A histidine on one of the target's helices marked the site, lying beside a strand whose backbone was open to pairing with a binder loop. The target was a STAS domain-containing protein from Umezawaea, and the binder was a nanobody.

Target sequence: MLITSGADLLLSVDHTPTATIVTVSGELDATAAQDLEDHLDHVDTDRGVMVLDLTGVTFCDSVGLASLLDVNRRGIDLRVVGSRQVARTVTLAGMDSEVPLFGSVSDATGRRTRRLVPSP

Starting nanobody: QVQLVESGGGLVQAGGSLRLSCAASGFTDDNYGLGWYRQAPGKEREFVAAIRWSKGSTYYADSVKGRFTISRDNAKNTVYLQMNSLKPEDTAVYYCAVWYIVRDSPPEYNDYWGQGTQVTVSS

This is the structural model for those sequences.
Amino acid sequence: MLITSGADLLLSVDHTPTATIVTVSGELDATAAQDLEDHLDHVDTDRGVMVLDLTGVTFCDSVGLASLLDVNRRGIDLRVVGSRQVARTVTLAGMDSEVPLFGSVSDATGRRTRRLVPSP
Amino acid sequence: QVQLVESGGGLVQAGGSLRLSCAASGFTDDNYGLGWYRQAPGKEREFVAAIRWSKGSTYYADSVKGRFTISRDNAKNTVYLQMNSLKPEDTAVYYCAVWYIVRDSPPEYNDYWGQGTQVTVSS
Repeated sequence: MLITSGADLLLSVDHTPTATIVTVSGELDATAAQDLEDHLDHVDTDRGVMVLDLTGVTFCDSVGLASLLDVNRRGIDLRVVGSRQVARTVTLAGMDSEVPLFGSVSDATGRRTRRLVPSP
Repeated sequence: QVQLVESGGGLVQAGGSLRLSCAASGFTDDNYGLGWYRQAPGKEREFVAAIRWSKGSTYYADSVKGRFTISRDNAKNTVYLQMNSLKPEDTAVYYCAVWYIVRDSPPEYNDYWGQGTQVTVSS
């Protein structure tokens, strides 16, 4: 039994003036991805932009990631930050044409494009 | 009410070391994580490292692996970030923040952040 078998998925939420940034660390297997999706459904995105920062993800399952990124994001400008491994997984899952991939959180938040509601 | 207080920042030459501390209070259980972000001028905060409080599992951004070590002291309710082999690009304000364990937490979130501590690495 490997001592790392108890690794978990952690998240942190940062509401900035331009986006809601959700940072995720740990192992993103299919079960963890489903649990994460439930949490993301409760994150306030009053600006309509969510940056999902996966740079702390040490492993990701392509099926779970595809489900997470696809299903509940039509009304949300979802942007993803990740390592080359995460980017490859997004491409293999067929989501690269629907989800913008960025190299850093600063790049993901650096442009104010097509936001329909500027602020209340 | 949760409070996080960072300390330990300062000015250091490249190749040097610093240890940051994050003192936490106000938690009603130990089912959470603490982690570090950093924010360089003109950039958004970015992930550095996180630790799950109860299990001690640790996670690191690629840019700091092998150089930074996150640890905890349960008796003092404090998390440390040992930063070795510092580089000028590590210059930033470092923030401590609450991290939620996805599998074990209800989907409720509050932005608990410290005030930040400046780290400046000169070349």

Every structure and outcome here reflects how a predictive model saw the interface, and none was measured in a laboratory. Residues are numbered sequentially along each chain, not by an antibody scheme.

In the starting design, the first reference, CDR3 residues Val102 and Tyr109 rested against that histidine, target His39. Binder Tyr100 and Val102 paired their backbones with target Leu11 and Leu9. CDR2 covered target Asp8 and Leu10, and framework Arg45 formed a salt bridge with target Asp14.

Round 1 tried D111H in CDR3, and predicted binding stayed about the same. The aspartate had touched target His15 and hydrogen-bonded to its backbone, and the histidine did likewise with target Val13. One backbone bond seemingly substituted for another, although binder Val98 also lost its bond to target Ser12. The edit was dropped.

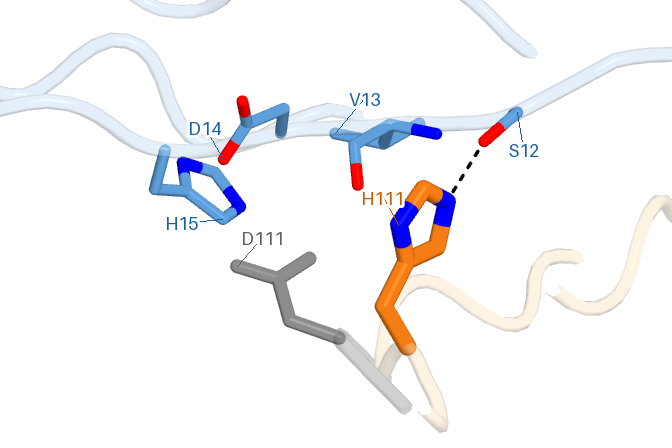
D111H near target Ser12, Val13, Asp14 and His15, with the old side chain gray, the new one orange and target residues blue. Throughout, dashed lines are the polar contacts of just the one model drawn; a bond that most other predictions lack is treated as absent in the text.

Round 2, G33Q/Y59P, was predicted to bind far worse and was discarded. Gly33 in CDR1 had grazed target Leu10, while Tyr59 in CDR2 lay across target Leu10, Ser25 and Gly26. The variant could not be placed reliably. Proline may have removed packing and distorted the binder's strand, or glutamine may have lacked room.

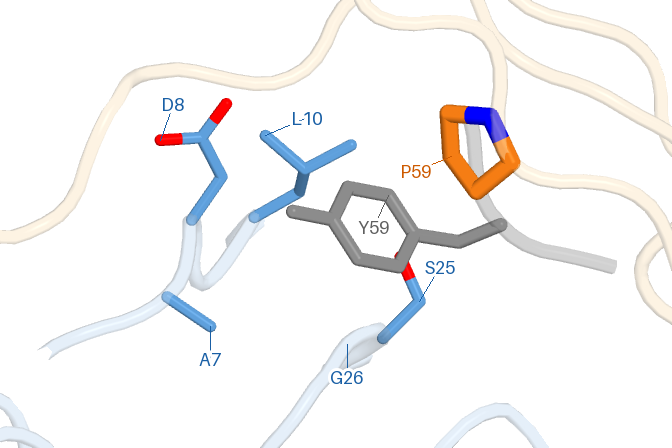
Y59P with target Asp8, Leu10, Ser25 and Gly26.

In round 3, R52G in CDR2 left predicted binding essentially unchanged and was not kept. The arginine's salt bridge to target Asp8 disappeared, glycine only skimmed target Leu10, and binder Ile101 gained packing on that leucine. Either the salt bridge contributed little or the new packing offset its loss.

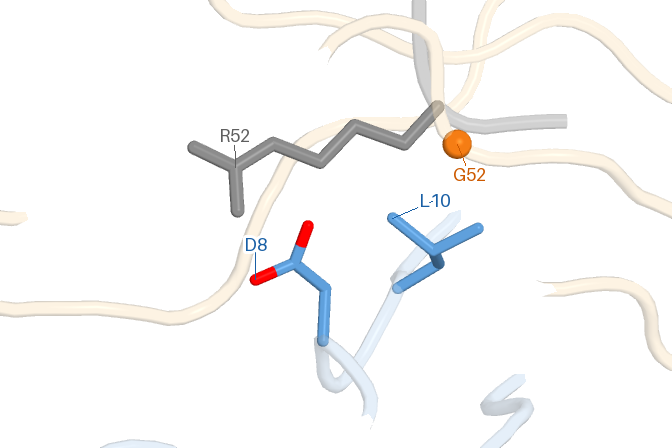
R52G with target Asp8 and Leu10.

Round 4 combined A50K/P106Y, and the prediction was far worse. Ala50 in CDR2 and Pro106 in CDR3 had made only faint contact with target Ser25 and His39, respectively. No dependable complex emerged, so crowding by either larger side chain remained a guess. The reference stood.

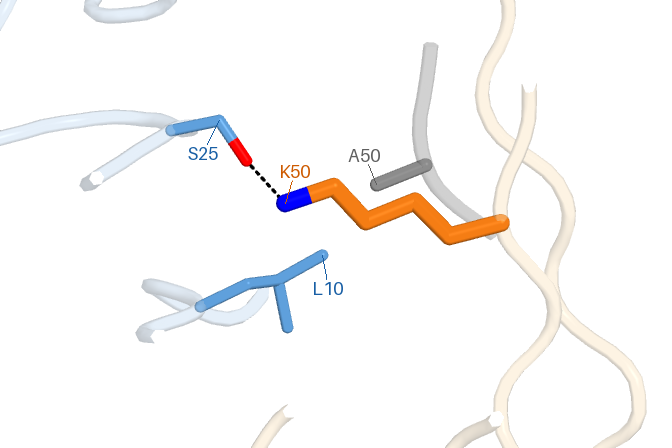
A50K with target Leu10 and Ser25.

With G33E/R52P, round 5 was predicted to bind far worse and was rejected. Its position on the target was uncertain. Losing the salt bridge to target Asp8 had been tolerated in round 3, so likelier causes were a proline straining CDR2 or a carboxylate beside hydrophobic target Leu10.

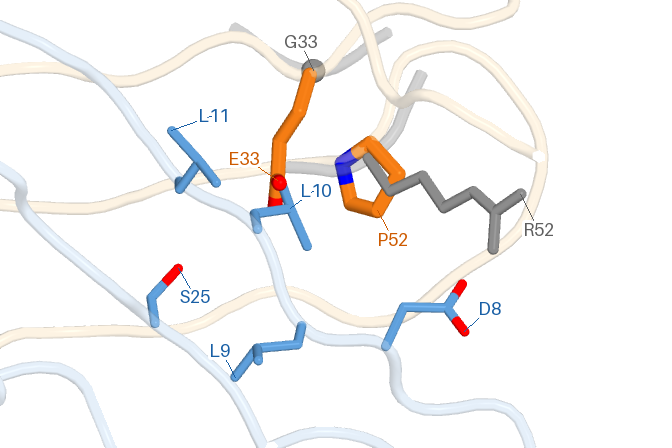
G33E/R52P laid onto the reference pose, with target Asp8, Leu9, Leu10, Leu11 and Ser25.

Round 6 introduced Y59R/Y100E, which made predicted binding far worse and gave no credible pose. In the reference, the two tyrosines covered target Leu10 and Leu11, respectively. Charged side chains probably suited these leucines poorly, though the pair could not show which edit mattered more. Neither was retained.

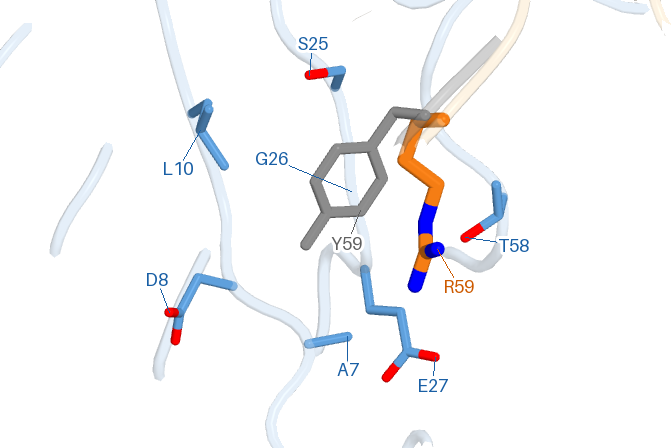
Y59R laid onto the reference pose, with target Leu10, Ser25, Gly26 and Thr58 among the residues drawn.

Round 7, V98I/I101L in CDR3, came out level with the reference in predicted binding. Position 98 lost its backbone hydrogen bond to target Ser12, while position 101 went from glancing contacts to packing against target Asp8 and Leu10. Binder Arg103 gained a salt bridge to the same aspartate. Gains and losses apparently balanced, and the edits were set aside.

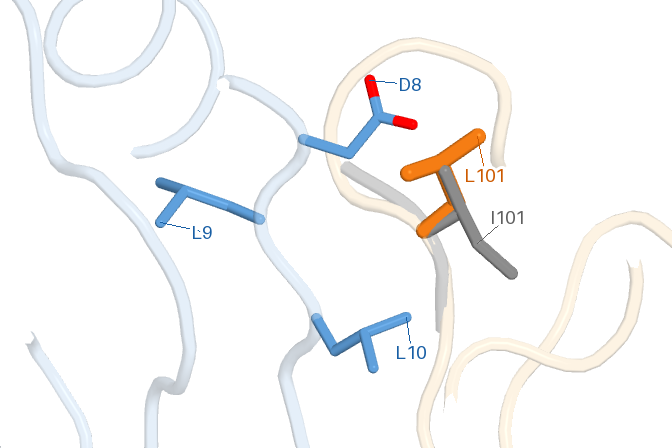
I101L with target Asp8, Leu9 and Leu10.

For round 8, I51G/V102D, predicted binding was far worse, and the reference stayed. Val102 had nestled among target Leu9, Leu10, Leu11, Asp35, Leu36 and His39, whereas Ile51 in CDR2 scarcely reached the target. The variant had no reliable placement. Burying aspartate among leucines and next to another acid was plausibly costly, but glycine could also have loosened CDR2.

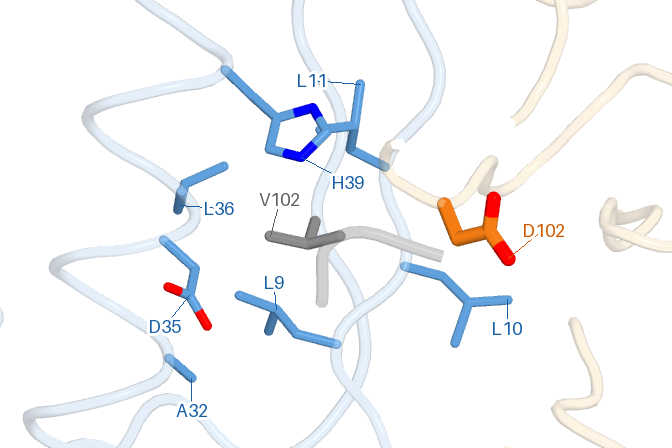
V102D laid onto the reference pose, with target Leu9, Leu10, Leu11, Asp35, Leu36 and His39.

Round 9 tested W99R/D111S, which was predicted to bind far worse and was abandoned. Trp99 in CDR3 had spanned two target strands, from Leu10 to Ser12 and from Thr23 to Ser25, and Asp111 had bonded to target His15. The new contacts could not be established. Since position 111 had already tolerated a change, a charge on this uncharged patch was the stronger suspect.

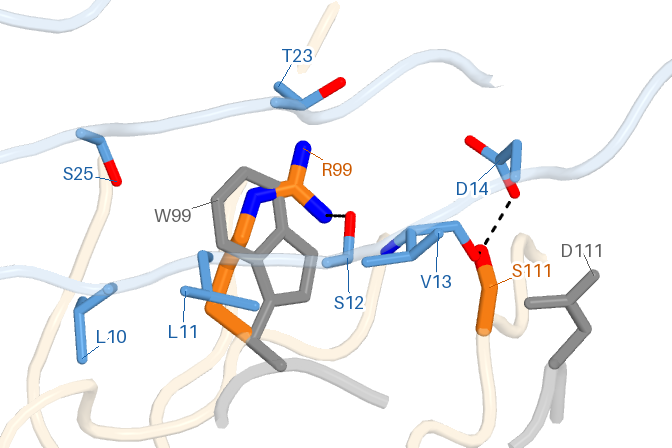
W99R/D111S with target Leu10 through Asp14, Thr23 and Ser25.

Round 10, R52H, was predicted to bind better and became the reference. Histidine gave up the salt bridge but packed against both target Asp8 and Leu10. Binder Glu44, Phe47 and Tyr59 gained contacts with target Thr18, Thr55 and Thr58, respectively, while CDR3 lost hydrogen bonds to target Ser12 and His15 and some packing on Leu10. A compact ring seemed to fit here better than either a long arginine or no side chain.

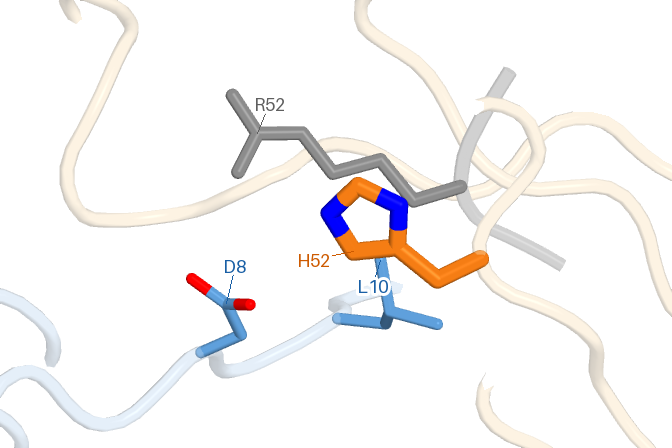
R52H with target Asp8 and Leu10.

In round 11, Y100W made no appreciable difference to predicted binding and was left behind. Both residues paired their backbones with target Leu11, an interaction that a larger ring would not be expected to improve. Added packing between binder Glu44 and target Ser106 brought no evident benefit.

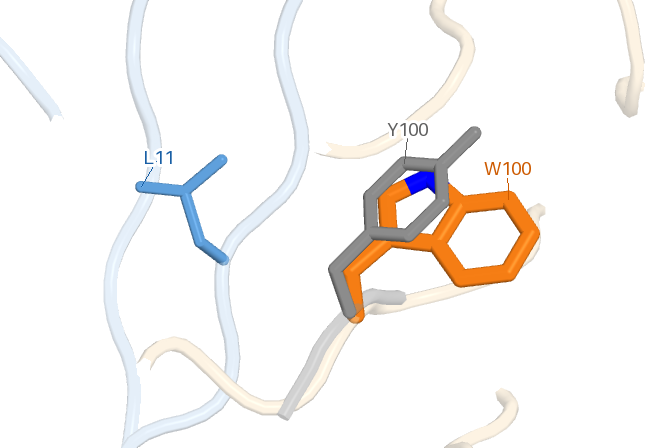
Y100W with target Leu11.

Round 12 brought V98Y/I101V and better predicted binding, so both edits joined His52 in the reference. Both positions touched the target only lightly before and after, with Tyr98 near target Ser12 and Val101 near target Ala7, Leu9, Leu10 and His39. Further along CDR3, the Asp104 backbone bonded to target His39 and Pro106 settled against target Asp38 and His39, while Pro107 left target His42. The loop may have reseated on the helix, but neither edit could be credited alone.

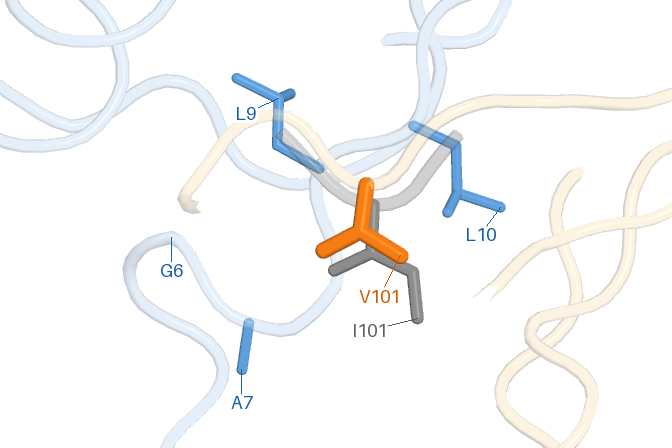
I101V with target Gly6, Ala7, Leu9 and Leu10.

Round 13, S57G/Y109H, was predicted to bind about as well as the reference and was not adopted. Position 57 in CDR2 had no lasting contact either way. Tyr109 had lain against target Leu11, Val13, His39, His42 and Val43 and hydrogen-bonded to His39. Histidine kept none of this, and binder Asp104 and Pro106 also lost helix contacts. Binder Tyr100 may have compensated by taking up target Leu11, Val13 and His39.

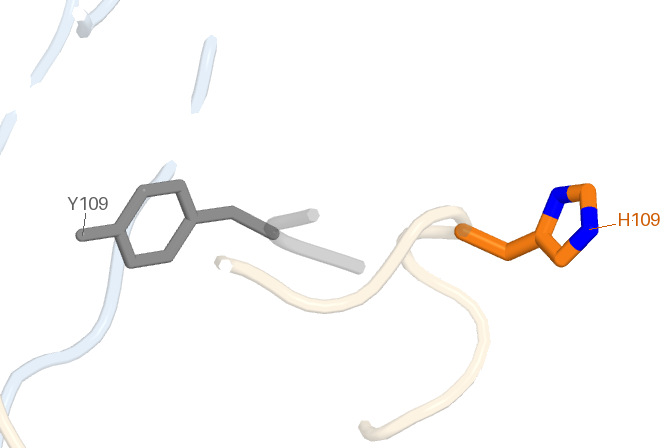
Y109H, with the old binder laid onto the new pose and no target residue near enough to draw.

Round 14 paired W99F/R103S, and predicted binding held steady. Phenylalanine retained target Leu10, Leu11 and Ser12 but no longer reached Thr23 or Val24, suggesting that tryptophan's full width was dispensable. Position 103 in CDR3 exchanged packing on target Ala7 for a light touch on Asp35. The reference was unchanged.

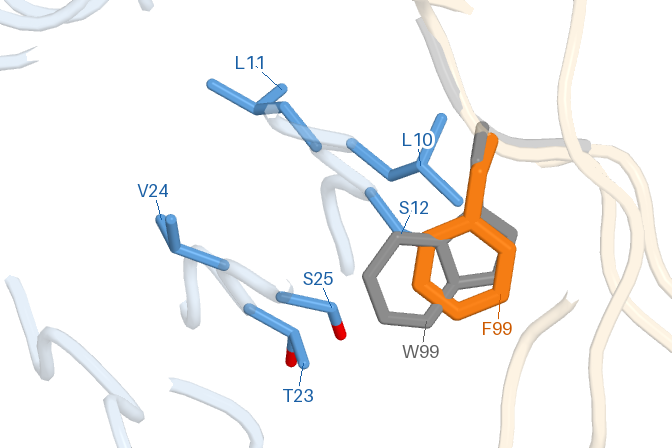
W99F with target Leu10 through Ser12 and Thr23 through Ser25.

Round 15 applied D111H to the current reference, with about equal predicted binding. Aspartate had brushed target Val13 and His15, and histidine brushed Val13 and Asp14. Such marginal contacts presumably gave little reason to prefer either, and aspartate stayed.

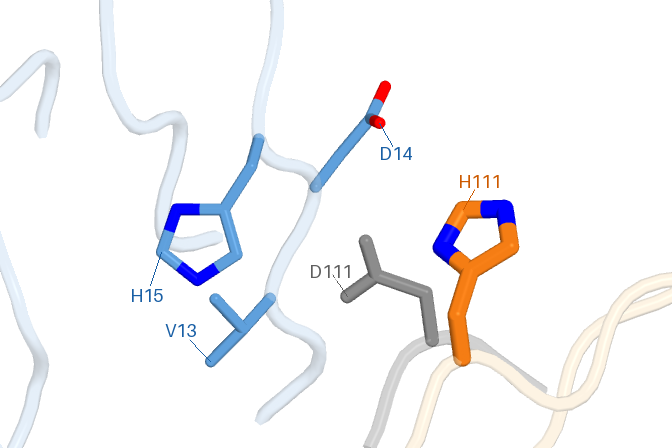
D111H with target Val13, Asp14 and His15.

In round 16, W99H/R103G was predicted to bind better, and both edits were kept. Like phenylalanine, His99 covered only target Leu10, Leu11 and Ser12. Gly103 gave up target Ala7 and made a backbone hydrogen bond to target His39. Binder Asp111 engaged target Asp14 and His15, while framework Tyr37 lost its hydrogen bonds to target Ser12 and Thr23. Glycine's flexibility may have let the loop approach the helix, though the two edits were never separated.

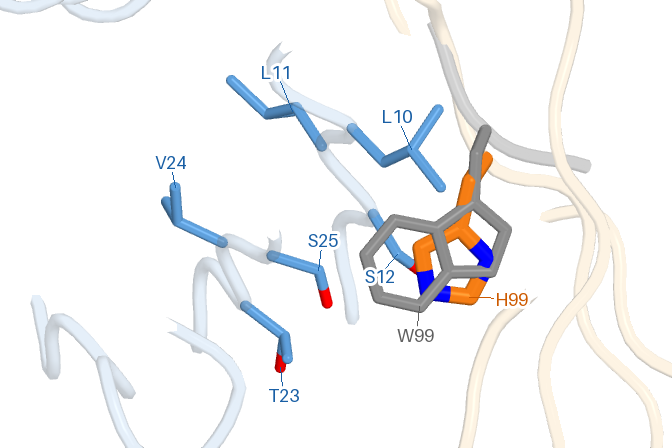
W99H with target Leu10 through Ser12 and Thr23 through Ser25.

The best design overall carried R52H/V98Y/W99H/I101V/R103G. It had a confidently modelled interface and was predicted to bind far better than the starting nanobody.

Final sequence: QVQLVESGGGLVQAGGSLRLSCAASGFTDDNYGLGWYRQAPGKEREFVAAIHWSKGSTYYADSVKGRFTISRDNAKNTVYLQMNSLKPEDTAVYYCAYHYVVGDSPPEYNDYWGQGTQVTVSS

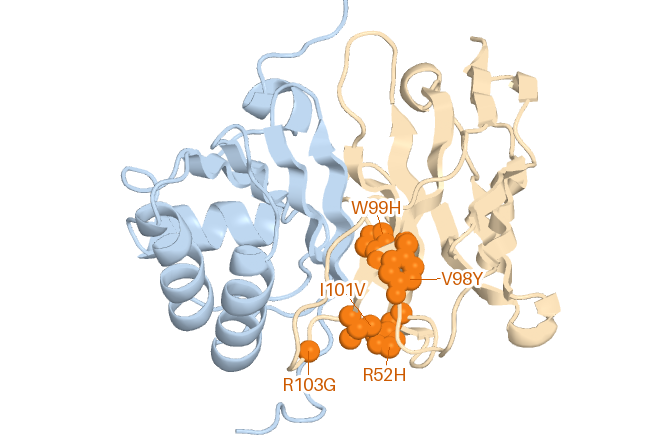
The final complex, with the target pale blue, the binder pale orange and side chains that differ from the start as orange spheres.

The predictions favored a binder whose CDR3 paired its backbone with target Leu11 and Leu9 through positions 100 and 102, tucked hydrophobic Val102 between strand and helix, and surrounded target His39 with Pro106, Tyr109 and the Gly103 backbone. Tyr109 was replaceable when Tyr100 took over some of its contacts. Around target Leu10, they favored rings: histidine at binder position 52, the only gain isolated to one edit, tyrosine at 59, and tryptophan, phenylalanine or histidine at 99. Tyr98 with Val101, and His99 with Gly103, were supported only as pairs. Salt bridges joined binder Arg45, Lys55 and Asp62 to target Asp14, Asp8 and Arg84, though these went untested, and position 111 accepted aspartate or histidine.

The predictions disfavored designs with new charges at binder positions 33, 50, 59, 99, 100 or 102, or proline at 52 or 59. Each warning came from a double edit, but together they pointed toward keeping the face against the target's leucines uncharged and the CDR2 backbone undisturbed.